The binder covered a patch of the VRR-NUC domain-containing protein where largely hydrophobic strands lie between a loop and a helix. It was a 64-residue minibinder that set two helices against this surface. Every structure and every gain or loss in binding described here came from computation, and none was checked by experiment.

Target sequence: MQIENDIEKYLVRQIKRIGALCYKFTSPGTRGVPDRIILYQGNVFFVELKRPGGKPRKDQLKIIEKFKEQLIPVFVIDSKQGVDMLIYAMQSGIARVMPDMSHKKE

Starting binder sequence: MTEAERRRRGRRLAAEMSRDFRRFRREGRLTPAVRRGFLTLVSLLAEQYGEEAGEALLAVIEAS

Structure prediction before any mutation:
């Protein structure tokens, strides 16, 4: 519980620091939709947080693939380092052209 | 989750986004790109929580 909460708290803090907005989709209507939505300078980014070592479920992978086909950025993050990479990608503009970062694993 | 609970969660989320939209407008940070980003959020709310939630945010965006 604390380890999972630490990554989430870190994400929210870092998003707030750069002036971005972060929303949580609790029980969205479509199975597998990533549960974090970030709006930064008009761009929308999807984030799925996992506990360390966690992997997307099969239904999540289907949605991520659909998003990738539409060039919609989706990140799967299981560490604070993954959050740092997300922030870097968002601030540099790289995130829009590299949505499949293999959903960075440690 | 019941449909009533989903509608409630959608309303709460739309209200949160509306407050952020108004703040960005008030602070002079509402560029055309940022406005388009909020319109994307309208579509996501409608798709995931129902038309009521999407319409609630859209009404705020269009109110000026």
């Amino acid at each position: 519980m604390q380890i999972e909460n630490d990554i989430e708290k870190y994400l929210v803090r870092q998003i707030k620091r750069i002036g971005a907005l972060c929303y949580k989709f609790t029980s969205p209507g479509t199975r597998g939709v990533p549960d974090r939505i970030i709006l930064y300078q008009g761009n929308v980014f999807f984030v799925e947080l996992k506990r360390p070592g966690g992997k997307p479920r099969k239904d999540q992978l289907k949605i991520i693939e659909k998003f990738k086909e539409q060039l919609i950025p989706v990140f799967v993050i299981d560490s604070k380092q993954g959050v740092d990479m997300l922030i870097y990608a968002m601030q540099s503009g790289i995130a829009r052209v590299m949505p499949d970062m293999s959903h960075k694993k440690e | 989750m019941t449909e009533a609970e989903r509608r409630r969660r959608g309303r709460r989320l739309a209200a949160e986004m509306s407050r952020d939209f108004r703040r960005f407008r008030r602070e002079g940070r509402l560029t055309p790109a940022v406005r388009r980003g909020f319109l994307t959020l309208v579509s996501l709310l409608a798709e995931q929580y129902g038309e009521e939630a999407g319409e609630a945010l859209l009404a705020v965006i269009e109110a000026s």

In the starting model, the binder's first helix laid Leu13, Glu16, Met17, Asp20 and Phe24 along target Leu21, Tyr23 and Phe25. Its second helix placed Phe38, Thr40, Leu41 and Leu44 over the strands, while Gln48 and Tyr49 met the target loop running from Phe25 to Thr30. Each candidate was made from, and compared with, the best design so far, called the reference.

The first candidate, Y49N, was predicted to be very harmful. Binder Tyr49 had rested against target Phe25 and hydrogen-bonded to the backbone of target Thr26. With asparagine there, the binder could no longer be placed reliably on the target. Asparagine can form hydrogen bonds, but it probably lacked the reach and the broad ring needed to engage this loop.

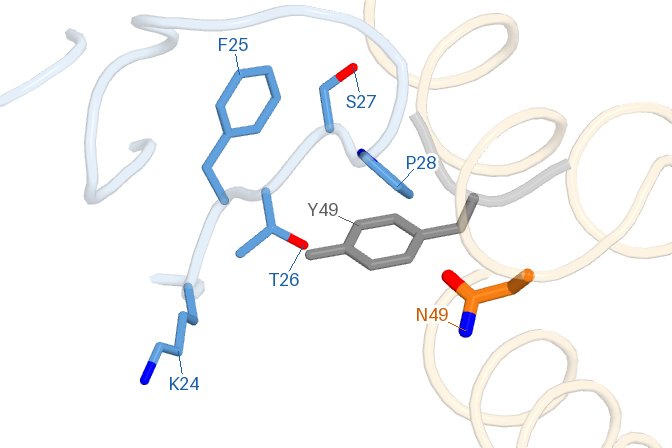
Y49N, with the old side chain in gray, the new one in orange and target residues Lys24 to Pro28 in blue. In every panel, a dashed line is a polar contact in that particular model; the text follows the consensus of the predictions, so the two can differ.

M17H, in the first helix, also came out as very harmful in the prediction. Binder Met17 had leaned on target Tyr23, and the histidine variant had no dependable binding position. A flexible, nonpolar methionine can mould itself to an aromatic ring, which the stiffer, more polar histidine may have been unable to do.

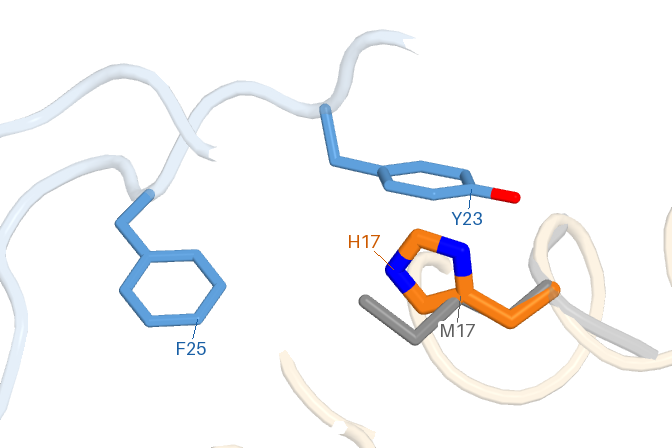
M17H, overlaid on the reference pose, beside target Tyr23 and Phe25.

D20N was predicted to do great harm. Binder Asp20 had touched target Leu21 and hydrogen-bonded to target Tyr23, and after the replacement the arrangement of the complex was uncertain. Asparagine keeps nearly the same shape but gives up the charge, so a carboxylate may have been the better partner for the tyrosine hydroxyl.

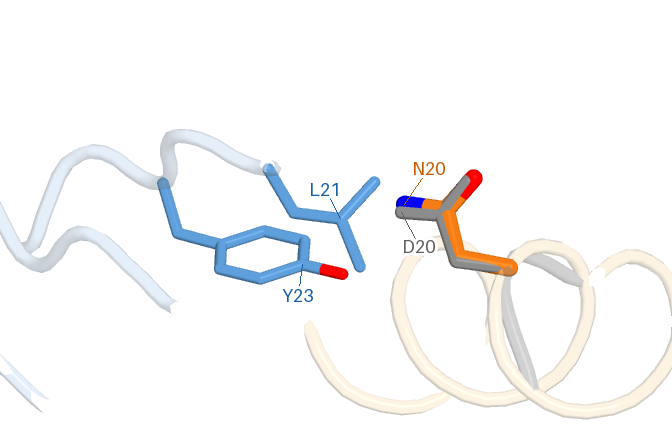
D20N, superimposed on the reference pose, with target Leu21 and Tyr23.

In the second helix, T40Y was predicted to be strongly harmful. Binder Thr40 had sat against target Val44, one small branched side chain on another. No trustworthy complex emerged with tyrosine, whose much larger ring plausibly did not fit where the helix came close to the strand.

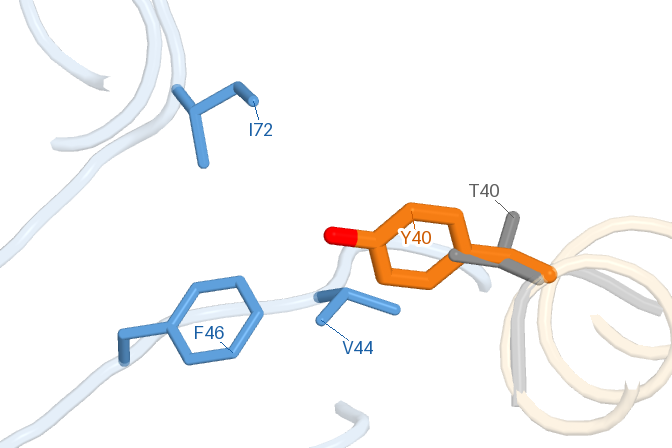
T40Y, laid onto the reference pose, near target Val44, Phe46 and Ile72.

The prediction for Y49Q was that it would be very harmful. The model gave no settled position for the binder, and so nothing to take over from the contacts of Tyr49 with target Phe25 and Thr26. Glutamine reaches farther than asparagine, yet both fared badly, which suggested that a polar tip could not substitute for the aromatic side chain.

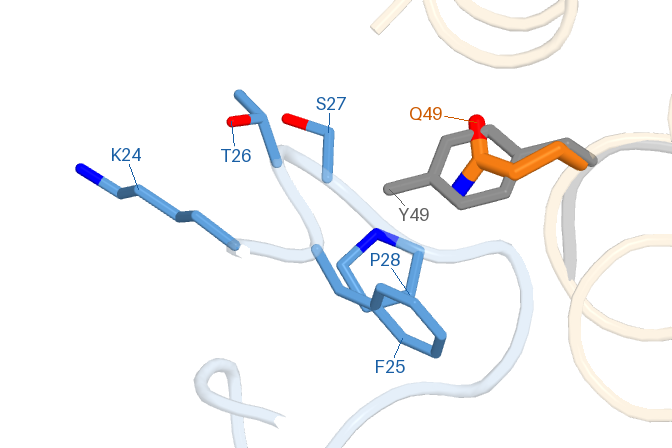
Y49Q, overlaid on the reference pose, along target Lys24 to Pro28.

F38L was computed to be highly harmful. Binder Phe38 had covered target Leu21 and Leu39 on the strands, whereas the leucine variant could not be positioned with confidence. Both side chains are hydrophobic, so the size and flat shape of the ring probably mattered in spanning the target leucines.

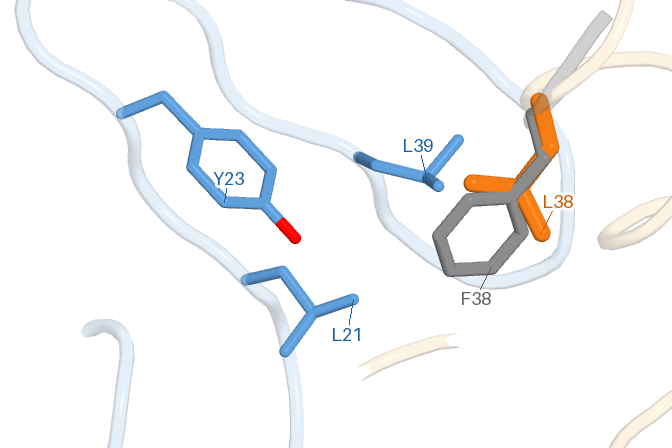
F38L, superimposed on the reference pose, with target Leu21, Tyr23 and Leu39.

Great harm was also predicted for M17T. The contact of binder Met17 with target Tyr23 gave way to a poorly defined complex. Threonine is short and branches next to the backbone, which tends to disfavor a helix. Taken with the histidine result, this pointed to a need for a long, pliable, nonpolar side chain here.

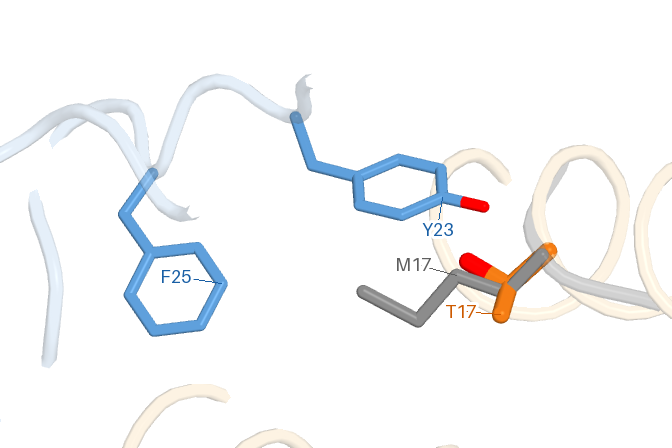
M17T, laid onto the reference pose, next to target Tyr23 and Phe25.

S43R was predicted to be very helpful. Binder Ser43, in the second helix, had made no consistent contact, but arginine reached the target helix and hydrogen-bonded to Gln70. Other contacts shifted too: binder Arg6 met target Gly29, binder Tyr49 met target Pro28, and binder Leu41 moved from target Tyr23 to Ile37. The benefit may have come from the long polar side chain bridging a gap, from this wider adjustment, or from both. The candidate became the reference.

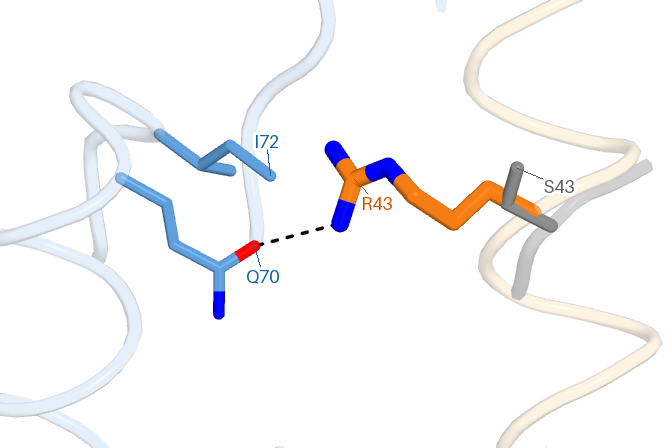
S43R with target Gln70 and Ile72.

Added to that design, L41F was predicted to be helpful. Binder Leu41 had touched only target Ile37, while phenylalanine lay among target Tyr23, Ile37, Leu39 and Val44. The larger ring appeared to fill this hydrophobic part of the strands more completely. That seemed to outweigh the loss of packing between binder Leu44 and target Phe25, and between binder Gln48 and target Pro28. The reference now carried L41F+S43R.

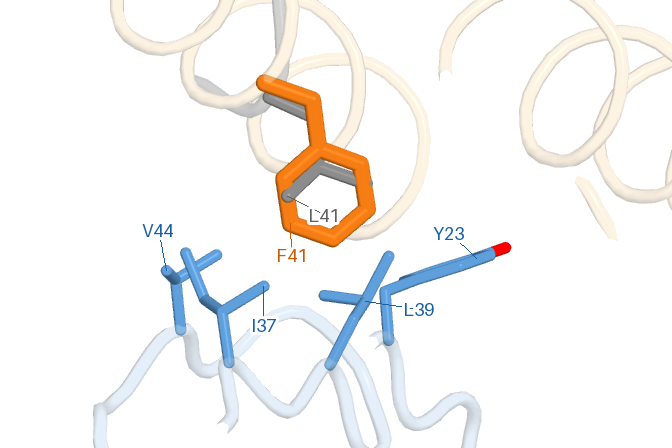
L41F among target Tyr23, Ile37, Leu39 and Val44.

R9E, a charge reversal in the first helix, was predicted to be harmful. Glutamate lay against target Thr26 just as arginine had, although farther along the helix binder Asp20 stopped packing against target Tyr23. The contacts at the replaced position did not explain the result, and the reference stayed as it was.

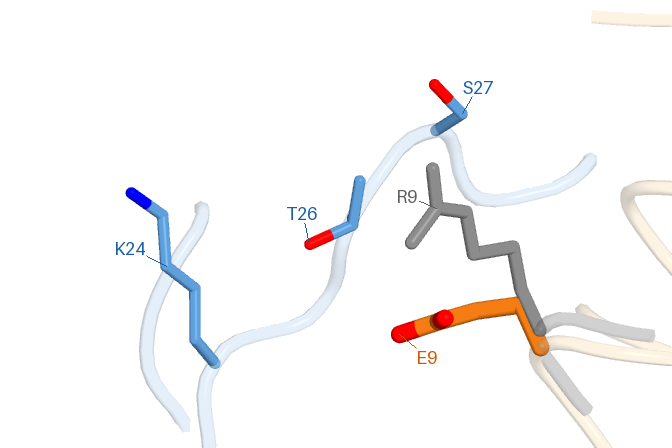
R9E near target Lys24, Thr26 and Ser27.

The candidate A33T was modelled as very harmful. Binder Ala33, in the second helix, had only grazed target Gly42, and the threonine variant had no reliable placement. So faint a contact explained little, though a branched side chain might have crowded the target loop or unsettled the binder's own helix.

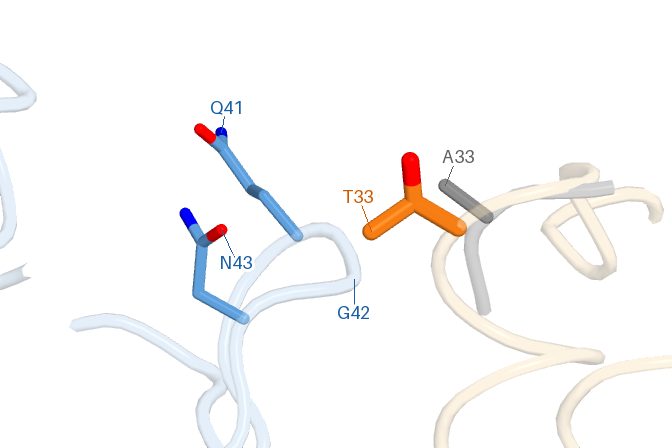
A33T, overlaid on the reference pose, beside target Gln41, Gly42 and Asn43.

Together, R23Y+F41I were predicted to be strongly harmful. Binder Arg23, in the first helix, had scarcely reached target Leu21, whereas binder Phe41 had been nestled among target Tyr23, Ile37, Leu39 and Val44. The variant yielded no convincing complex. Losing the ring was a plausible cause, but neither replacement was tried alone, so the blame could not be assigned.

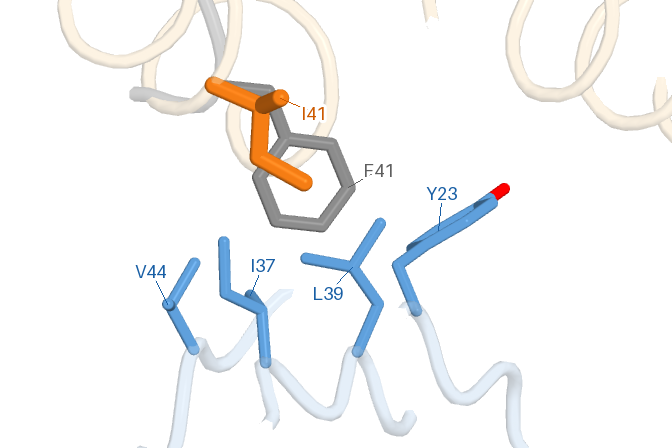
F41I with target Tyr23, Ile37, Leu39 and Val44.

Y49I was expected from the computation to be very harmful. In this reference, binder Tyr49 lay against target Thr26 and Pro28 and kept its hydrogen bond to the Thr26 backbone. Isoleucine left the binder's position unresolved. A hydrophobic side chain had now fared as poorly as the amides, suggesting that the loop favored tyrosine's combination of a ring and a far-reaching hydroxyl.

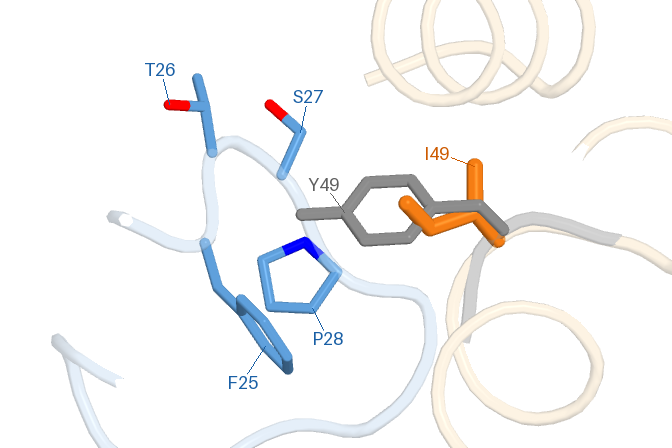
Y49I, superimposed on the reference pose, along target Phe25 to Pro28.

For R9E+F41D, the predicted effect was very harmful. Binder Arg9 had touched target Thr26 and binder Phe41 had covered the hydrophobic strands, but no credible binding arrangement remained. R9E alone had done less harm and had left a defined complex, so the further damage pointed to F41D. Burying a small charged group among nonpolar side chains is generally costly.

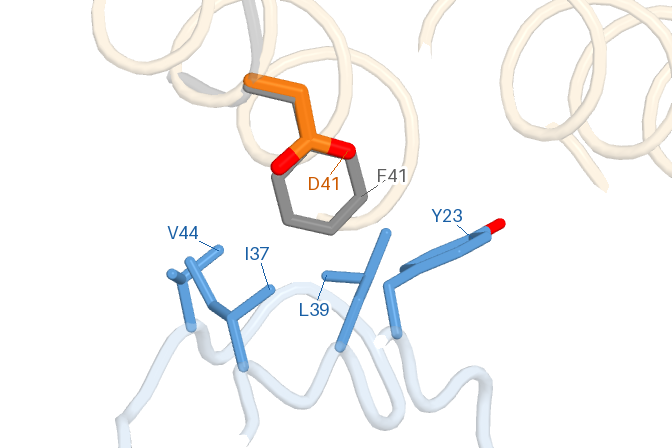
F41D, laid onto the reference pose, among target Tyr23, Ile37, Leu39 and Val44.

E16R+R43L was likewise predicted to be highly harmful. Binder Glu16 had rested on target Tyr23, and binder Arg43 made only marginal contact with target Gln70 in this reference. The variant could not be seated reliably. Reversing a charge beside the tyrosine and removing a polar group near the glutamine could each have contributed, and this candidate did not separate them.

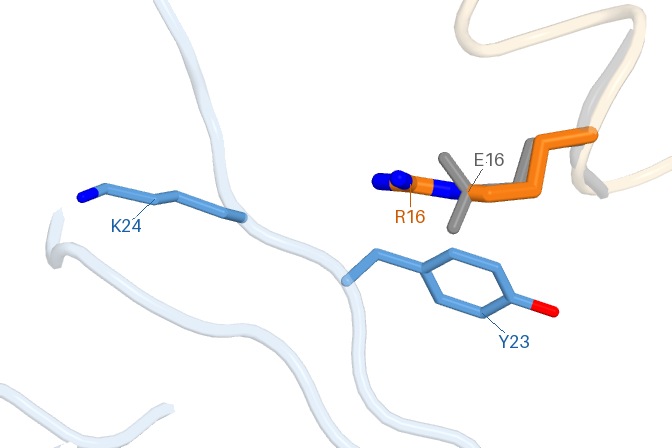
E16R, overlaid on the reference pose, next to target Tyr23 and Lys24.

R9E+Q48F was predicted to be helpful. Binder Gln48 had hydrogen-bonded to the side chain and backbone of target Thr30. Phenylalanine gave up those bonds and settled among target Phe25, Val33, Phe46 and Phe67, while keeping the main-chain hydrogen bond to target Gly29. Binder Glu9 retained the contact with target Thr26 and added Ser27, and binder Glu47 gained a salt bridge to target Lys66.

Because R9E alone had been harmful on the same reference, the gain most likely came from Q48F, whose ring suited the nonpolar cluster where the target's loop, strand and helix met. Both replacements were carried forward into the new reference.

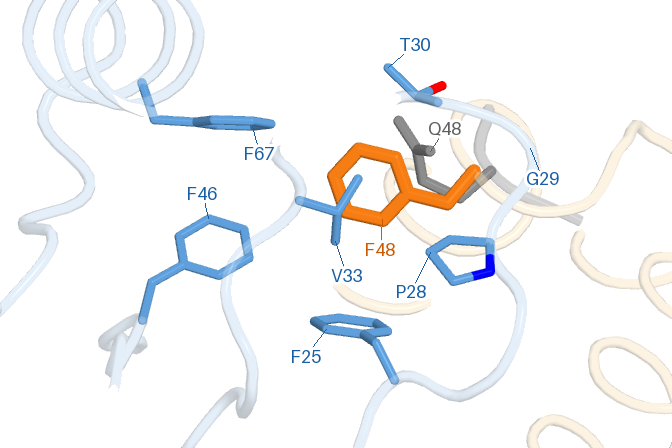
Q48F with target Phe25, Gly29, Thr30, Val33, Phe46 and Phe67.

F48Y was harmful according to the prediction. Tyrosine still touched target Val33 and Phe67 and picked up Thr30, but it lost Phe25, Phe46 and the main-chain bond to Gly29. Binder Arg6 and Glu9 also parted from target Gly29 and Ser27, respectively. The added hydroxyl was probably hard to accommodate in the nonpolar cluster and displaced the ring, so the reference kept phenylalanine.

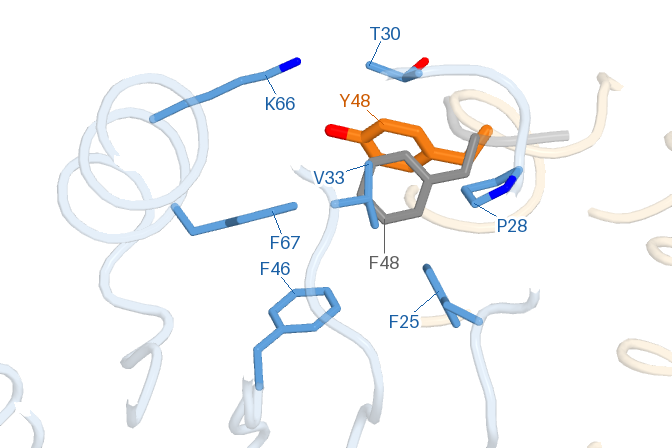
F48Y near target Phe25, Thr30, Val33, Phe46 and Phe67.

F48E was predicted to be very harmful. Glutamate stayed against target Phe25 and formed a salt bridge with Lys66, but lost Val33, Phe46, Phe67 and the bond to Gly29. Binder Leu44 gained target Ile72, while binder Arg6 and Glu9 lost their contacts with the target loop. A new charge pair apparently could not repay the loss of aromatic packing.

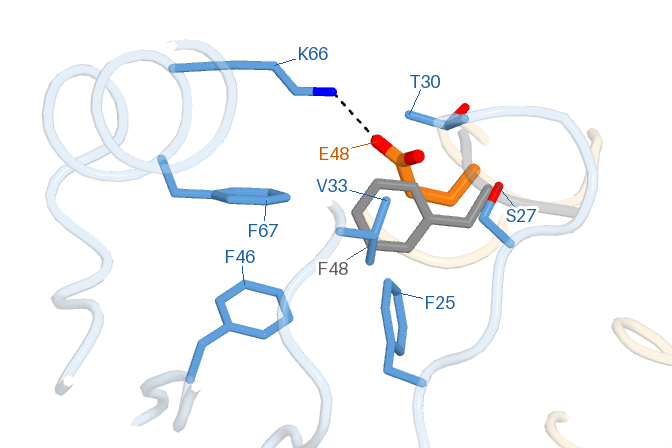
F48E with target Phe25, Val33, Phe46, Lys66 and Phe67.

The best design overall carried R9E+L41F+S43R+Q48F. It was predicted to be far better than the starting binder, and its interface was modelled with confidence.

Final binder sequence: MTEAERRREGRRLAAEMSRDFRRFRREGRLTPAVRRGFLTFVRLLAEFYGEEAGEALLAVIEAS

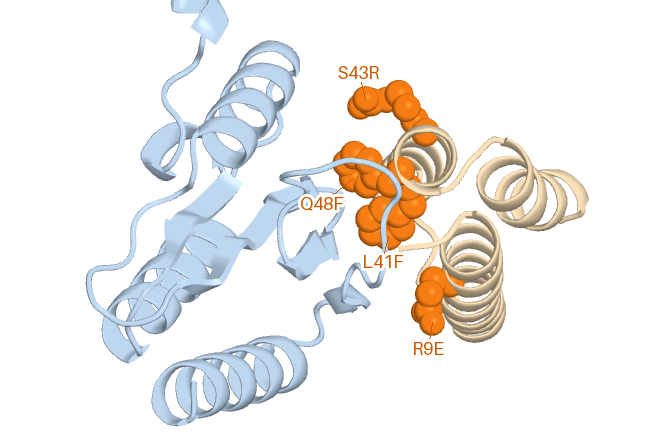
The whole final complex, with the target in pale blue, the binder in pale orange and the side chains of R9E+L41F+S43R+Q48F as orange spheres.

Against this target, the predictions favored a second helix rich in aromatic side chains. Binder Phe38 and Phe41 covered the hydrophobic strands, Phe48 occupied the cluster of target Phe25, Val33, Phe46 and Phe67 with binder Leu44 alongside, and Tyr49 held the loop through both packing and a hydrogen bond. On the first helix, they favored a flexible nonpolar Met17 and a negatively charged Asp20 around target Tyr23. Long charged side chains suited the edge by the target helix, where binder Arg43 could reach target Gln70 and binder Glu47 paired with target Lys66. Binder Glu9 was retained without evidence of a benefit of its own.

The predictions argued against smaller or nonaromatic side chains at the binder's aromatic positions, against polar groups at 41 and 48, even a single added hydroxyl at 48, and against extra bulk at Ala33 or Thr40. What they favored was a close match of size and chemistry, with rings on the target's hydrophobic surfaces and polar groups where a partner lay within reach.